Substitutions in an antibody Fv modelled against a YlbF family regulator

Target, a YlbF family regulator from Flexistipes (possibly one domain of it): MRREAFELKKEITIMEDFAEAEEIKGEIEELEKARNDFDAIYNKLSDEDKAWLNEQFFKWIELYSGNCGSGCGTCGASCG

Starting Fv, with heavy and light chains each numbered sequentially: VH: EVQLVESGGGLVQPGGSLRLSCAASGFTLIRHKTHWVRQAPGKGLEWVASISVYYGRISYADSVKGRFTISADTSKNTAYLQMNSLRAEDTAVYYCARGFTVGMSYWGQGTLVTVSS VL: DIQMTQSPSSLSASVGDRVTITCRASQSVSTDLAWYQQKPGKAPKLLIYSTYFLQSGVPSRFSGSRSGTDFTLTISSLQPEDFATYYCQQYYTSVYTFGQGTKVEIK

Predicted complex (target, then binder):
């Protein structure tokens, strides 16, 4: 269940990013369903699995939100 | 190492202008929202303005619309807050912060703006 | 605009106590809710984002939960370094709003 929660949180994050880009905040029923499904899974996780999920998502979101995605070729550097 | 450094605070008279800077290092401003959040002495946090360069989006709190302008210079990796028509109620510590879908994860140290006769 | 109402405004507690702070949104913010800690003279520090997730370096005694538009920050066993002011914040809309703050003081 912990890997399913991680994959779902990543999908939610991508949908949130898309919703902001298209200015359709609060109008995506699929997003709210996915968030509710995540809540259900999350509430069944052990504390150990919640900690694992927290660590994995933190690593993923730092890459996704993208020092490496800036097009400058060096993670953590400002683009010049 | 992610850092945000505010500068440009000071004492200014009502009706005056001031420009704050937020120099970012350890990440590129383009891919993140940059926020200005202020805190009047002894008061809570108040969001002021945000910019997303990647999505071309700017937003302002109603209390500052028409008086404040947020901008960014991606070549300097720096965000700005141009504050015009300043009022006594704008007196606050001004923080810049970085956010994305994860809240405001990094904050600068703040710069004090005092608007007083 | 979405109003964020924190409860209580202040509380007194002893080291080791379980502390619960509540934040109610005036409308749905889904899970786009963060908690911040602020000590006097310091910038706020992100504790929790996306309702549940601890920021790096935040101790596991902090946790977040929600029921609809009611959000809760829990400190399972209060430590001396936890005496601070806590803010919730929604980032669901592009007009961000903070709760008014909850001051946690030594009893």
């Amino acid at each position: 269940m912990r890997r399913e929660a991680f994959e779902l949180k990543k999908e939610i994050t991508i949908m949130e990013d898309f919703a902001e880009a298209e200015e359709i905040k609060g109008e995506i029923e699929e997003l709210e369903k996915a968030r509710n499904d995540f809540d259900a899974i999350y509430n069944k996780l052990s504390d150990e699995d919640k900690a694992w999920l927290n660590e994995q998502f933190f690593k993923w979101i730092e890459l996704y939100s993208g020092n490496c995605g800036s097009g400058c070729g060096t993670c953590g550097a400002s683009c010049g | 190492e992610v850092q945000l450094v505010e500068s440009g605070g000071g004492l200014v008279q009502p009706g005056g202008s001031l420009r704050l800077s937020c120099a970012a290092s350890g990440f590129t401003l383009i891919r993140h929202k940059t926020h200005w959040v202020r805190q009047a002495p002894g008061k809570g946090l108040e969001w002021v303005a945000s910019i997303s360069v990647y999505y071309g989006r700017i937003s302002y709190a109603d209390s500052v619309k028409g008086r404040f302008t947020i901008s960014a210079d991606t070549s300097k990796n720096t965000a700005y807050l141009q504050m015009n028509s300043l009022r006594a109620e704008d007196t606050a510590v001004y923080y810049c912060a970085r956010g994305f879908t994860v809240g405001m994860s990094y904050w600068g140290q703040g710069t004090l703006v005092t608007v007083s006769s | 605009d979405i109003q964020m109402t924190q409860s209580p405004s202040s509380l007194s507690a002893s080291v080791g106590d379980r502390v619960t702070i509540t934040c109610r949104a005036s409308q749905s913010v889904s899970t786009d809710l963060a908690w911040y800690q602020q000590k006097p003279g310091k910038a706020p520090k992100l504790l929790i984002y996306s309702t549940y997730f601890l920021q790096s370096g935040v101790p596991s005694r902090f946790s977040g939960s929600r029921s609809g538009t009611d959000f809760t920050l829990t400190i399972s066993s209060l430590q001396p370094e936890d005496f601070a002011t806590y803010y919730c914040q929604q980032y669901y809309t592009s007009v961000y709003t903070f709760g008014q703050g909850t001051k946690v003081e030594i009893k």

All structures and binding outcomes described here were predicted by computation, and none was measured.

1. Light Y49F + T93D left predicted binding essentially unchanged from the starting design, which remained the parent. Framework residue light 49 lay against target F57 with or without its hydroxyl, suggesting that the polar group was dispensable. Light 93, in CDR-L3, made no persistent contact in either form. The Fv shifted, losing hydrogen bonds from heavy H32 to target S65 and from light S50 to target K9.

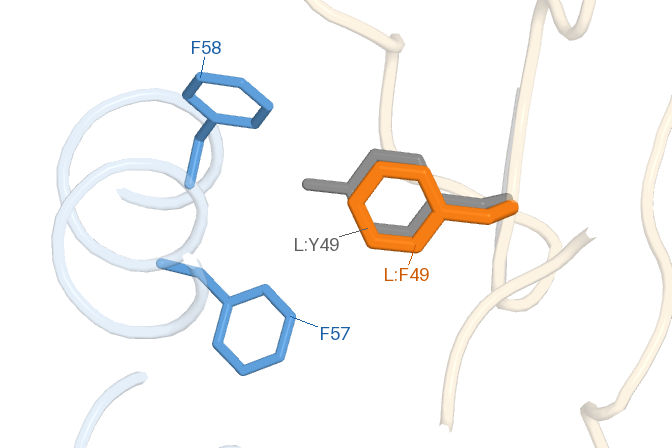
Light Y49F near target F57 and F58, with the old side chain gray, the new one orange and target residues blue. Only one of the repeated predictions is pictured each time, with dashes for its possible hydrogen bonds; the description keeps to bonds found in a majority of the models.

2. Heavy F27W + R57Y + F100M with light S30D greatly reduced predicted binding, and the Fv could not be placed reliably. In the parent, heavy R57 formed a salt bridge with target E23, heavy F100 rested against target D17, I61, Y64 and S65, and light S30 hydrogen-bonded to target E32 and R35. Losing a cation opposite an acidic surface may have been costly, but the substitutions could not be judged separately.

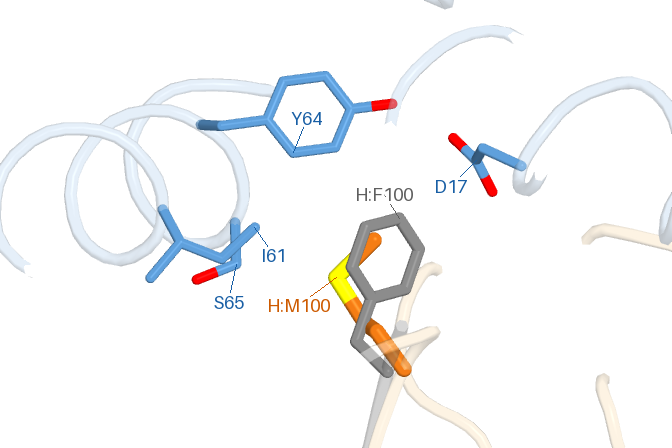
Heavy F100M with target D17, I61, Y64 and S65.

3. The variant with heavy Y106E and light F53N was predicted to bind more weakly. Light F53, in CDR-L2, had occupied a largely hydrophobic site formed by target K9, F38, L53, N54 and F57. The smaller, polar asparagine only grazed this region. Since heavy Y106 had made just a glancing contact with target E62, the missing phenyl ring was the likelier cause.

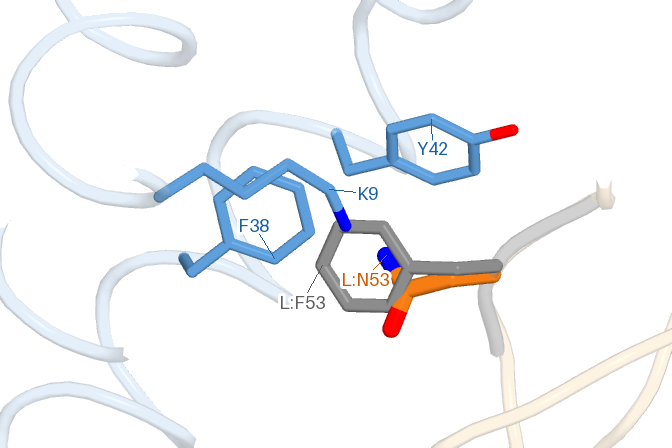
Light F53N near target K9, F38 and Y42, with the old binder laid onto the new pose.

4. Computed binding fell sharply with heavy G26Y + K33R and light S30E + F53S, and no dependable model of the complex emerged. Serine could offer little of the nonpolar surface that light F53 had presented. The variant also altered heavy K33, the salt-bridge partner of target E20, and put an acid at light 30, near target E32, so several causes were possible.

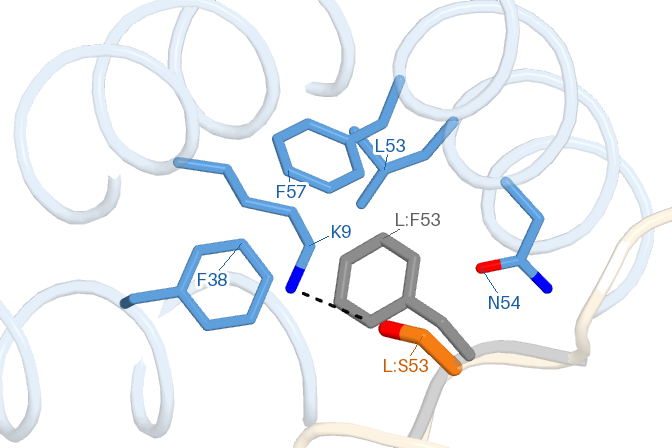
Light F53S with target K9, F38, L53, N54 and F57.

5. Heavy G26Q + F100V with light D32S + L54E made little difference to predicted binding. Valine at heavy 100, in CDR-H3, kept only target S65 among the ring's contacts, while the Fv shifted and CDR-H1 gained contacts with target Y64, S65 and N67. Light D32S gave up a salt bridge to target R35 but relieved a close approach to the like-charged target E16. These changes may have offset one another. Light 54 retained its backbone hydrogen bond to target N54.

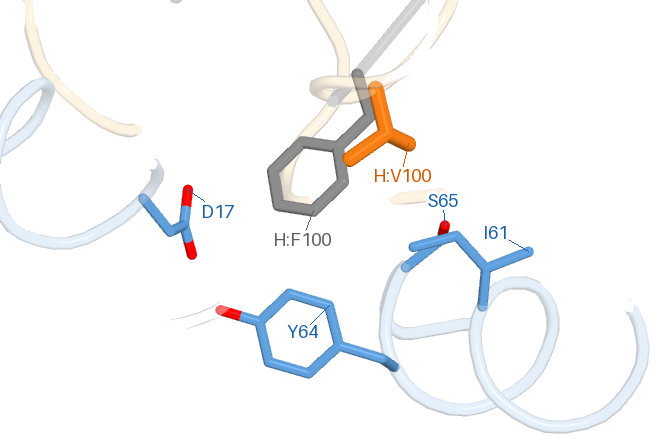
Heavy F100V with target D17, I61, Y64 and S65.

6. With heavy T28I and light Y92V, computed binding stayed about level. The isoleucine, in CDR-H1, only brushed target G69, where threonine had made no lasting contact. Valine at light 92 lost the tyrosine's contact with target G26. Both positions appeared peripheral, and the starting design remained the parent.

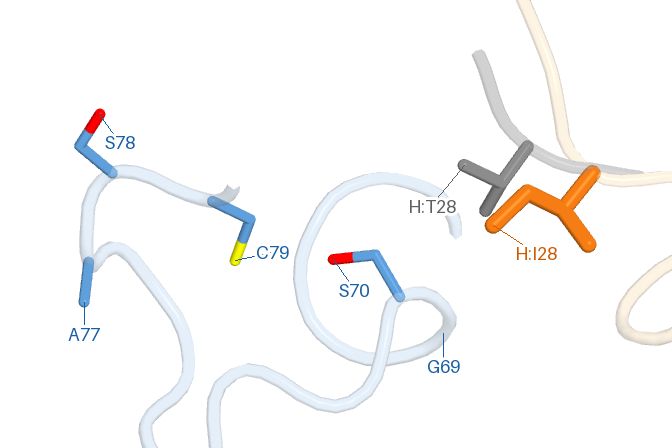
Heavy T28I near target G69, S70 and C79.

7. Heavy L29N with light T31S improved predicted binding, and this variant became the parent. Asparagine at heavy 29 settled against target S65, whereas leucine had not engaged the target. In CDR-L1, light S31 hydrogen-bonded to target D39, which threonine had only skimmed. Heavy R31 also gained a hydrogen bond to the target Y64 backbone, although heavy H32 and V102 lost contacts. Small polar side chains seemed to suit both sites, but their individual contributions were unresolved.

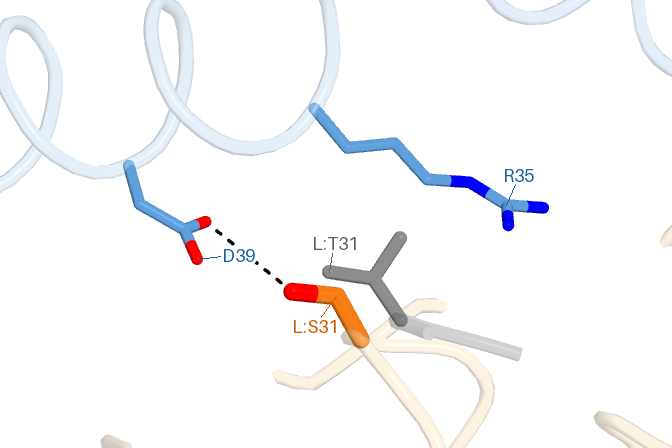
Light T31S with target R35 and D39.

8. Heavy R57G with light F53R was computed to be strongly unfavorable, leaving the position of the Fv uncertain. Glycine removed the CDR-H2 side chain that had paired with target E23 and hydrogen-bonded to the target A21 backbone. Arginine introduced a positive charge where light F53 had met nonpolar groups and target K9. Either change could have accounted for the loss.

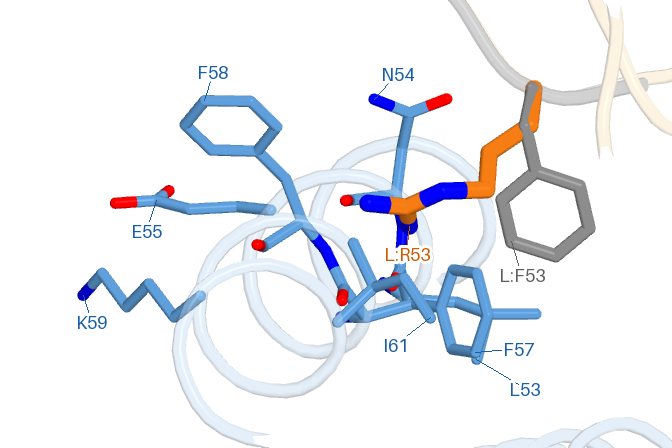
Light F53R near target L53, N54, F57 and F58, with the variant laid onto the earlier design's pose.

9. Predicted binding was about the same after heavy Y55R with light Y49L + L54T + T93Q, so the parent was kept. Arginine at heavy 55 replaced a hydrogen bond to target D17 with a salt bridge and stayed against target A21. Light L49 met target F58 instead of F57, light T54 preserved the backbone bond to target N54, and light Q93 reached the target G26 backbone. Contacts lost by heavy F100 and light S56 and Y91 may have balanced the gains.

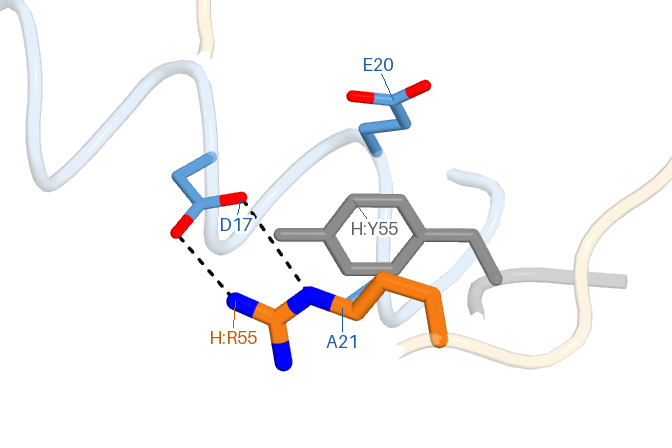
Heavy Y55R with target D17, E20 and A21.

10. Light F53V + Y91F produced a large drop in computed binding. Light 91 kept its backbone hydrogen bond to target K25, but valine at light 53 touched only target F38, losing K9, L53, N54 and F57. Hydrophobicity alone was apparently insufficient, and the site seemed to need the reach of a phenyl ring. Heavy R31 also lost its bond to the target Y64 backbone.

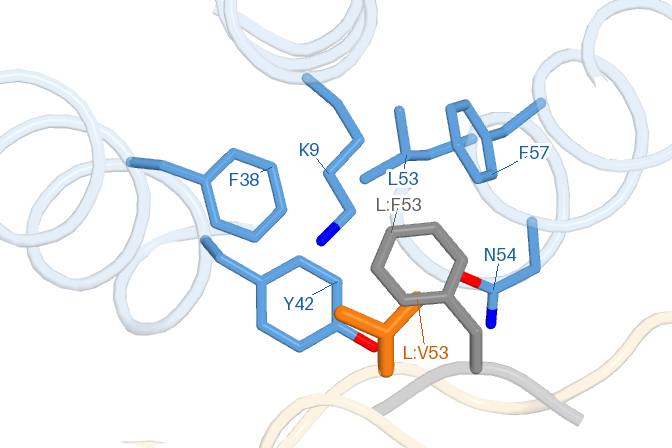
Light F53V with target K9, F38, L53, N54 and F57.

11. The combination of heavy F100V and light S30R + F53W + Y92L was predicted to bind far more weakly, with no trustworthy placement on the target. Heavy F100V had been tolerated in variant 5, which pointed tentatively to the light chain. Tryptophan may have been too bulky for the light F53 site, arginine at light 30 may have repelled target R35, and leucine could not keep this parent's hydrogen bond from light Y92 to target E32.

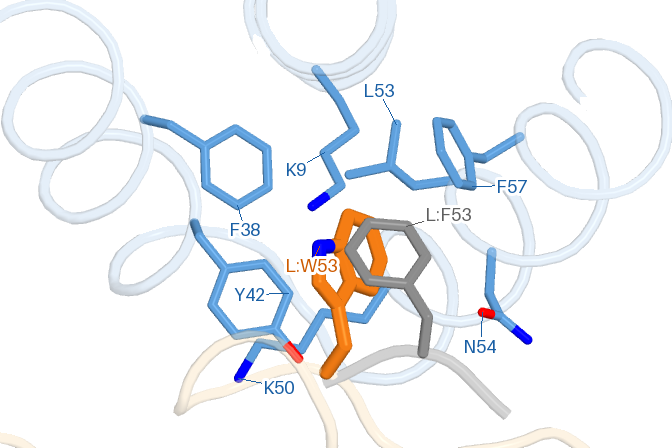
Light F53W with target K9, F38, Y42, L53 and F57.

12. Light S50R + L54F reduced predicted binding substantially. Light S50 had hydrogen-bonded to target K9; arginine instead formed a salt bridge with target E16 but came close to target R35. Although light F54 added contact with target N54, the Fv shifted and light F53 lost touch with target L53 and N54. A long cation probably fitted poorly among these mixed charges, though its effect was not isolated.

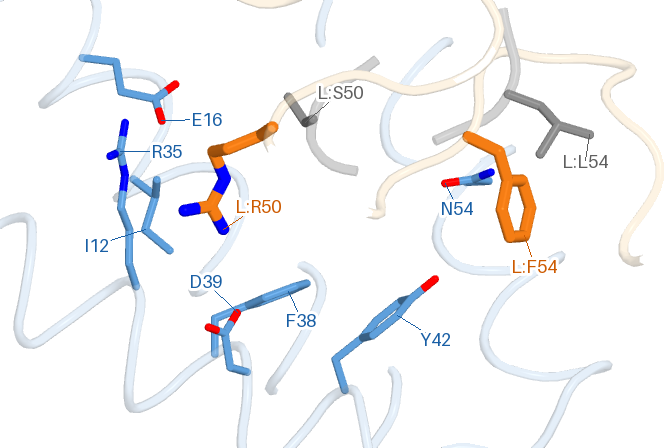
Light S50R + L54F with target E16, R35 and N54.

13. Computed binding went down with light F53P + L54F. The two positions effectively exchanged roles: light P53 made the backbone hydrogen bond to target N54, while light F54 took over the site lined by target K9, F38, L53, N54 and F57. The site thus still held a phenyl ring, and the contacts did not readily explain the decline. Strain in the rearranged loop was one possibility.

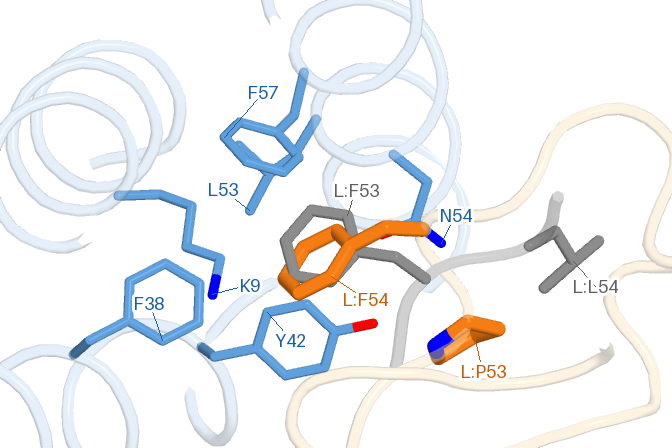
Light F53P + L54F with target K9, F38, L53, N54 and F57.

14. Heavy N29G + R31L + Y106T with light S50R was computed to be highly unfavorable and gave no reliable binding arrangement. Leucine could reproduce neither the salt bridge from heavy R31 to target D17 nor its hydrogen bond to the target Y64 backbone. Glycine removed the side chain that had met target S65. Because light S50R, also present in variant 12, recurred here, the loss could not be assigned to CDR-H1 alone.

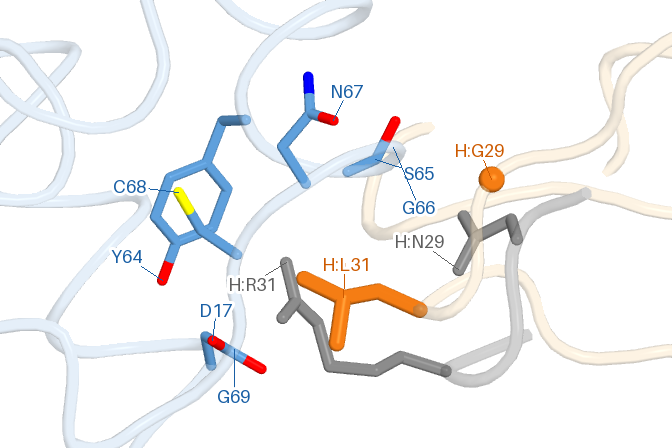
Heavy N29G + R31L with target D17, Y64, S65 and N67.

15. Light Y52E + L54E lowered predicted binding. Light Y52 had lain against target F38, D39 and Y42 and hydrogen-bonded to D39. Glutamate kept the Y42 contact but brought a negative charge close to D39, and the salt bridge from light R66 to that aspartate disappeared. Light L54E preserved its backbone bond and had been tolerated in variant 5, making position 52 the more probable cause.

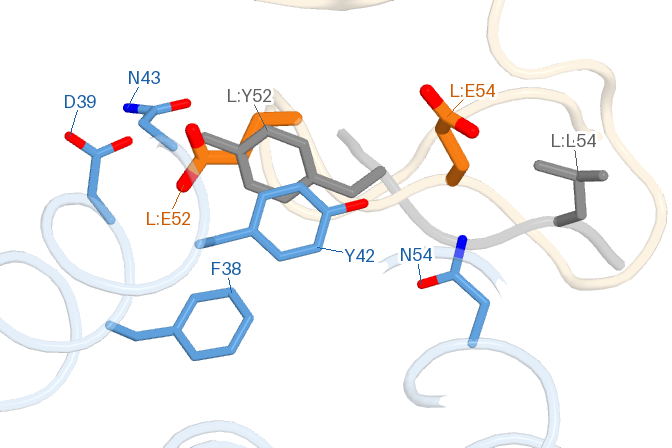
Light Y52E + L54E with target F38, D39, Y42 and N54.

16. The variant carrying heavy Y55V + T101N + V102L and light D32N was predicted to bind more tightly and became the parent. Heavy L102 reached target F57 and I61, where valine had made no sustained contact, and heavy N101 hydrogen-bonded to target E20. Light N32 gave up the salt bridge to target R35 but turned a like-charge encounter with target E16 into a hydrogen bond. Heavy V55 stayed against target E20 and A21 without the tyrosine's bond to D17, and heavy R31 engaged target Y64 and S65 more fully. Better nonpolar contact and less repulsion were plausible reasons, though no substitution was tested alone.

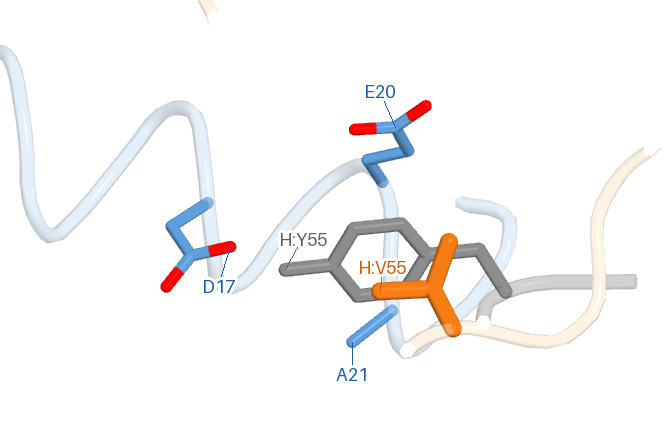
Heavy Y55V with target D17, E20 and A21.

17. Heavy N101G + Y106T had no appreciable effect on predicted binding and was not carried forward. The variant lost hydrogen bonds from heavy N101 to target E20 and from heavy Y106 to target N67, along with heavy F100 contacts to target T13 and D17. These interactions appeared dispensable, suggesting that the gain in variant 16 owed little to the heavy N101 side chain.

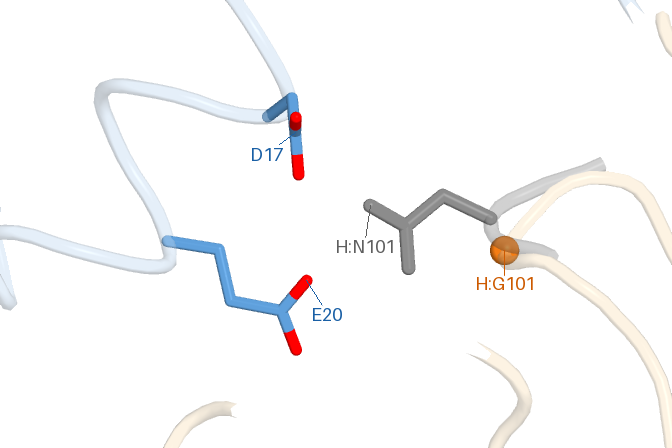
Heavy N101G with target D17 and E20.

18. Computed binding dropped steeply with heavy N29H + R31Y + Y106N and light L54N. Histidine at heavy 29 still touched target S65 but lost the asparagine's hydrogen bonds to it and its contacts with target G66 and N67. Tyrosine at heavy 31 lay against target A21, abandoning the D17 salt bridge and the bonds to Y64, and the Fv shifted. Light 54 kept its backbone bond and heavy 106 had tolerated change in variant 17, so disruption of CDR-H1 was the likeliest explanation.

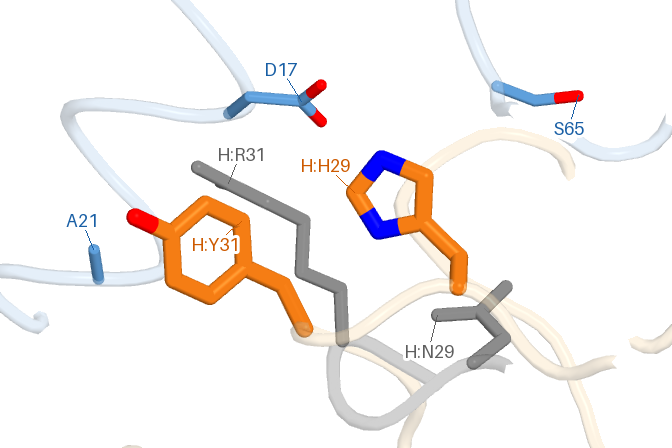
Heavy N29H + R31Y near target D17, A21 and S65, with the old binder laid onto the new pose.

The best design was variant 16, which carried heavy L29N + Y55V + T101N + V102L and light T31S + D32N. It was predicted to bind much more tightly than the starting Fv, with moderate confidence in the modelled interface.

Final sequences: VH: EVQLVESGGGLVQPGGSLRLSCAASGFTNIRHKTHWVRQAPGKGLEWVASISVYVGRISYADSVKGRFTISADTSKNTAYLQMNSLRAEDTAVYYCARGFNLGMSYWGQGTLVTVSS VL: DIQMTQSPSSLSASVGDRVTITCRASQSVSSNLAWYQQKPGKAPKLLIYSTYFLQSGVPSRFSGSRSGTDFTLTISSLQPEDFATYYCQQYYTSVYTFGQGTKVEIK

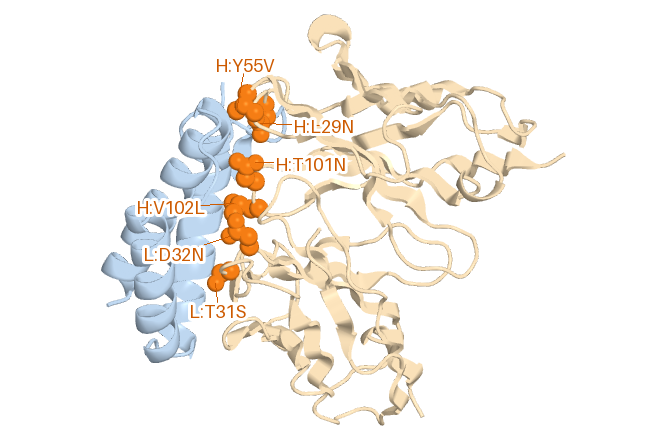
The whole final complex, with the target pale blue, the binder pale orange and side chains that differ from the start shown as orange spheres.

The predictions most consistently favored phenylalanine at light 53, in the site around target F38, L53 and F57. Every variant that replaced it fared worse, although each carried other substitutions. Nearby, they favored tyrosine at light 52 against target F38, D39 and Y42, small neutral polar residues at light 31, 32 and 50 facing target D39, E16 and K9, and leucine at heavy 102 against target F57 and I61.

On the heavy chain, the favored designs had asparagine at 29 to hydrogen-bond with target S65, and basic residues at 31, 33 and 57 opposite target D17, E20 and E23. Heavy 55, 100, 101 and 106 and light 49 and 54 accepted at least some changes. The predictions argued against an acid at light 52 beside target D39, arginine at light 50 beside target R35, and aromatic replacements at heavy 29 and 31. Less directly, they disfavored charge at light 30 and loss of the arginine at heavy 57.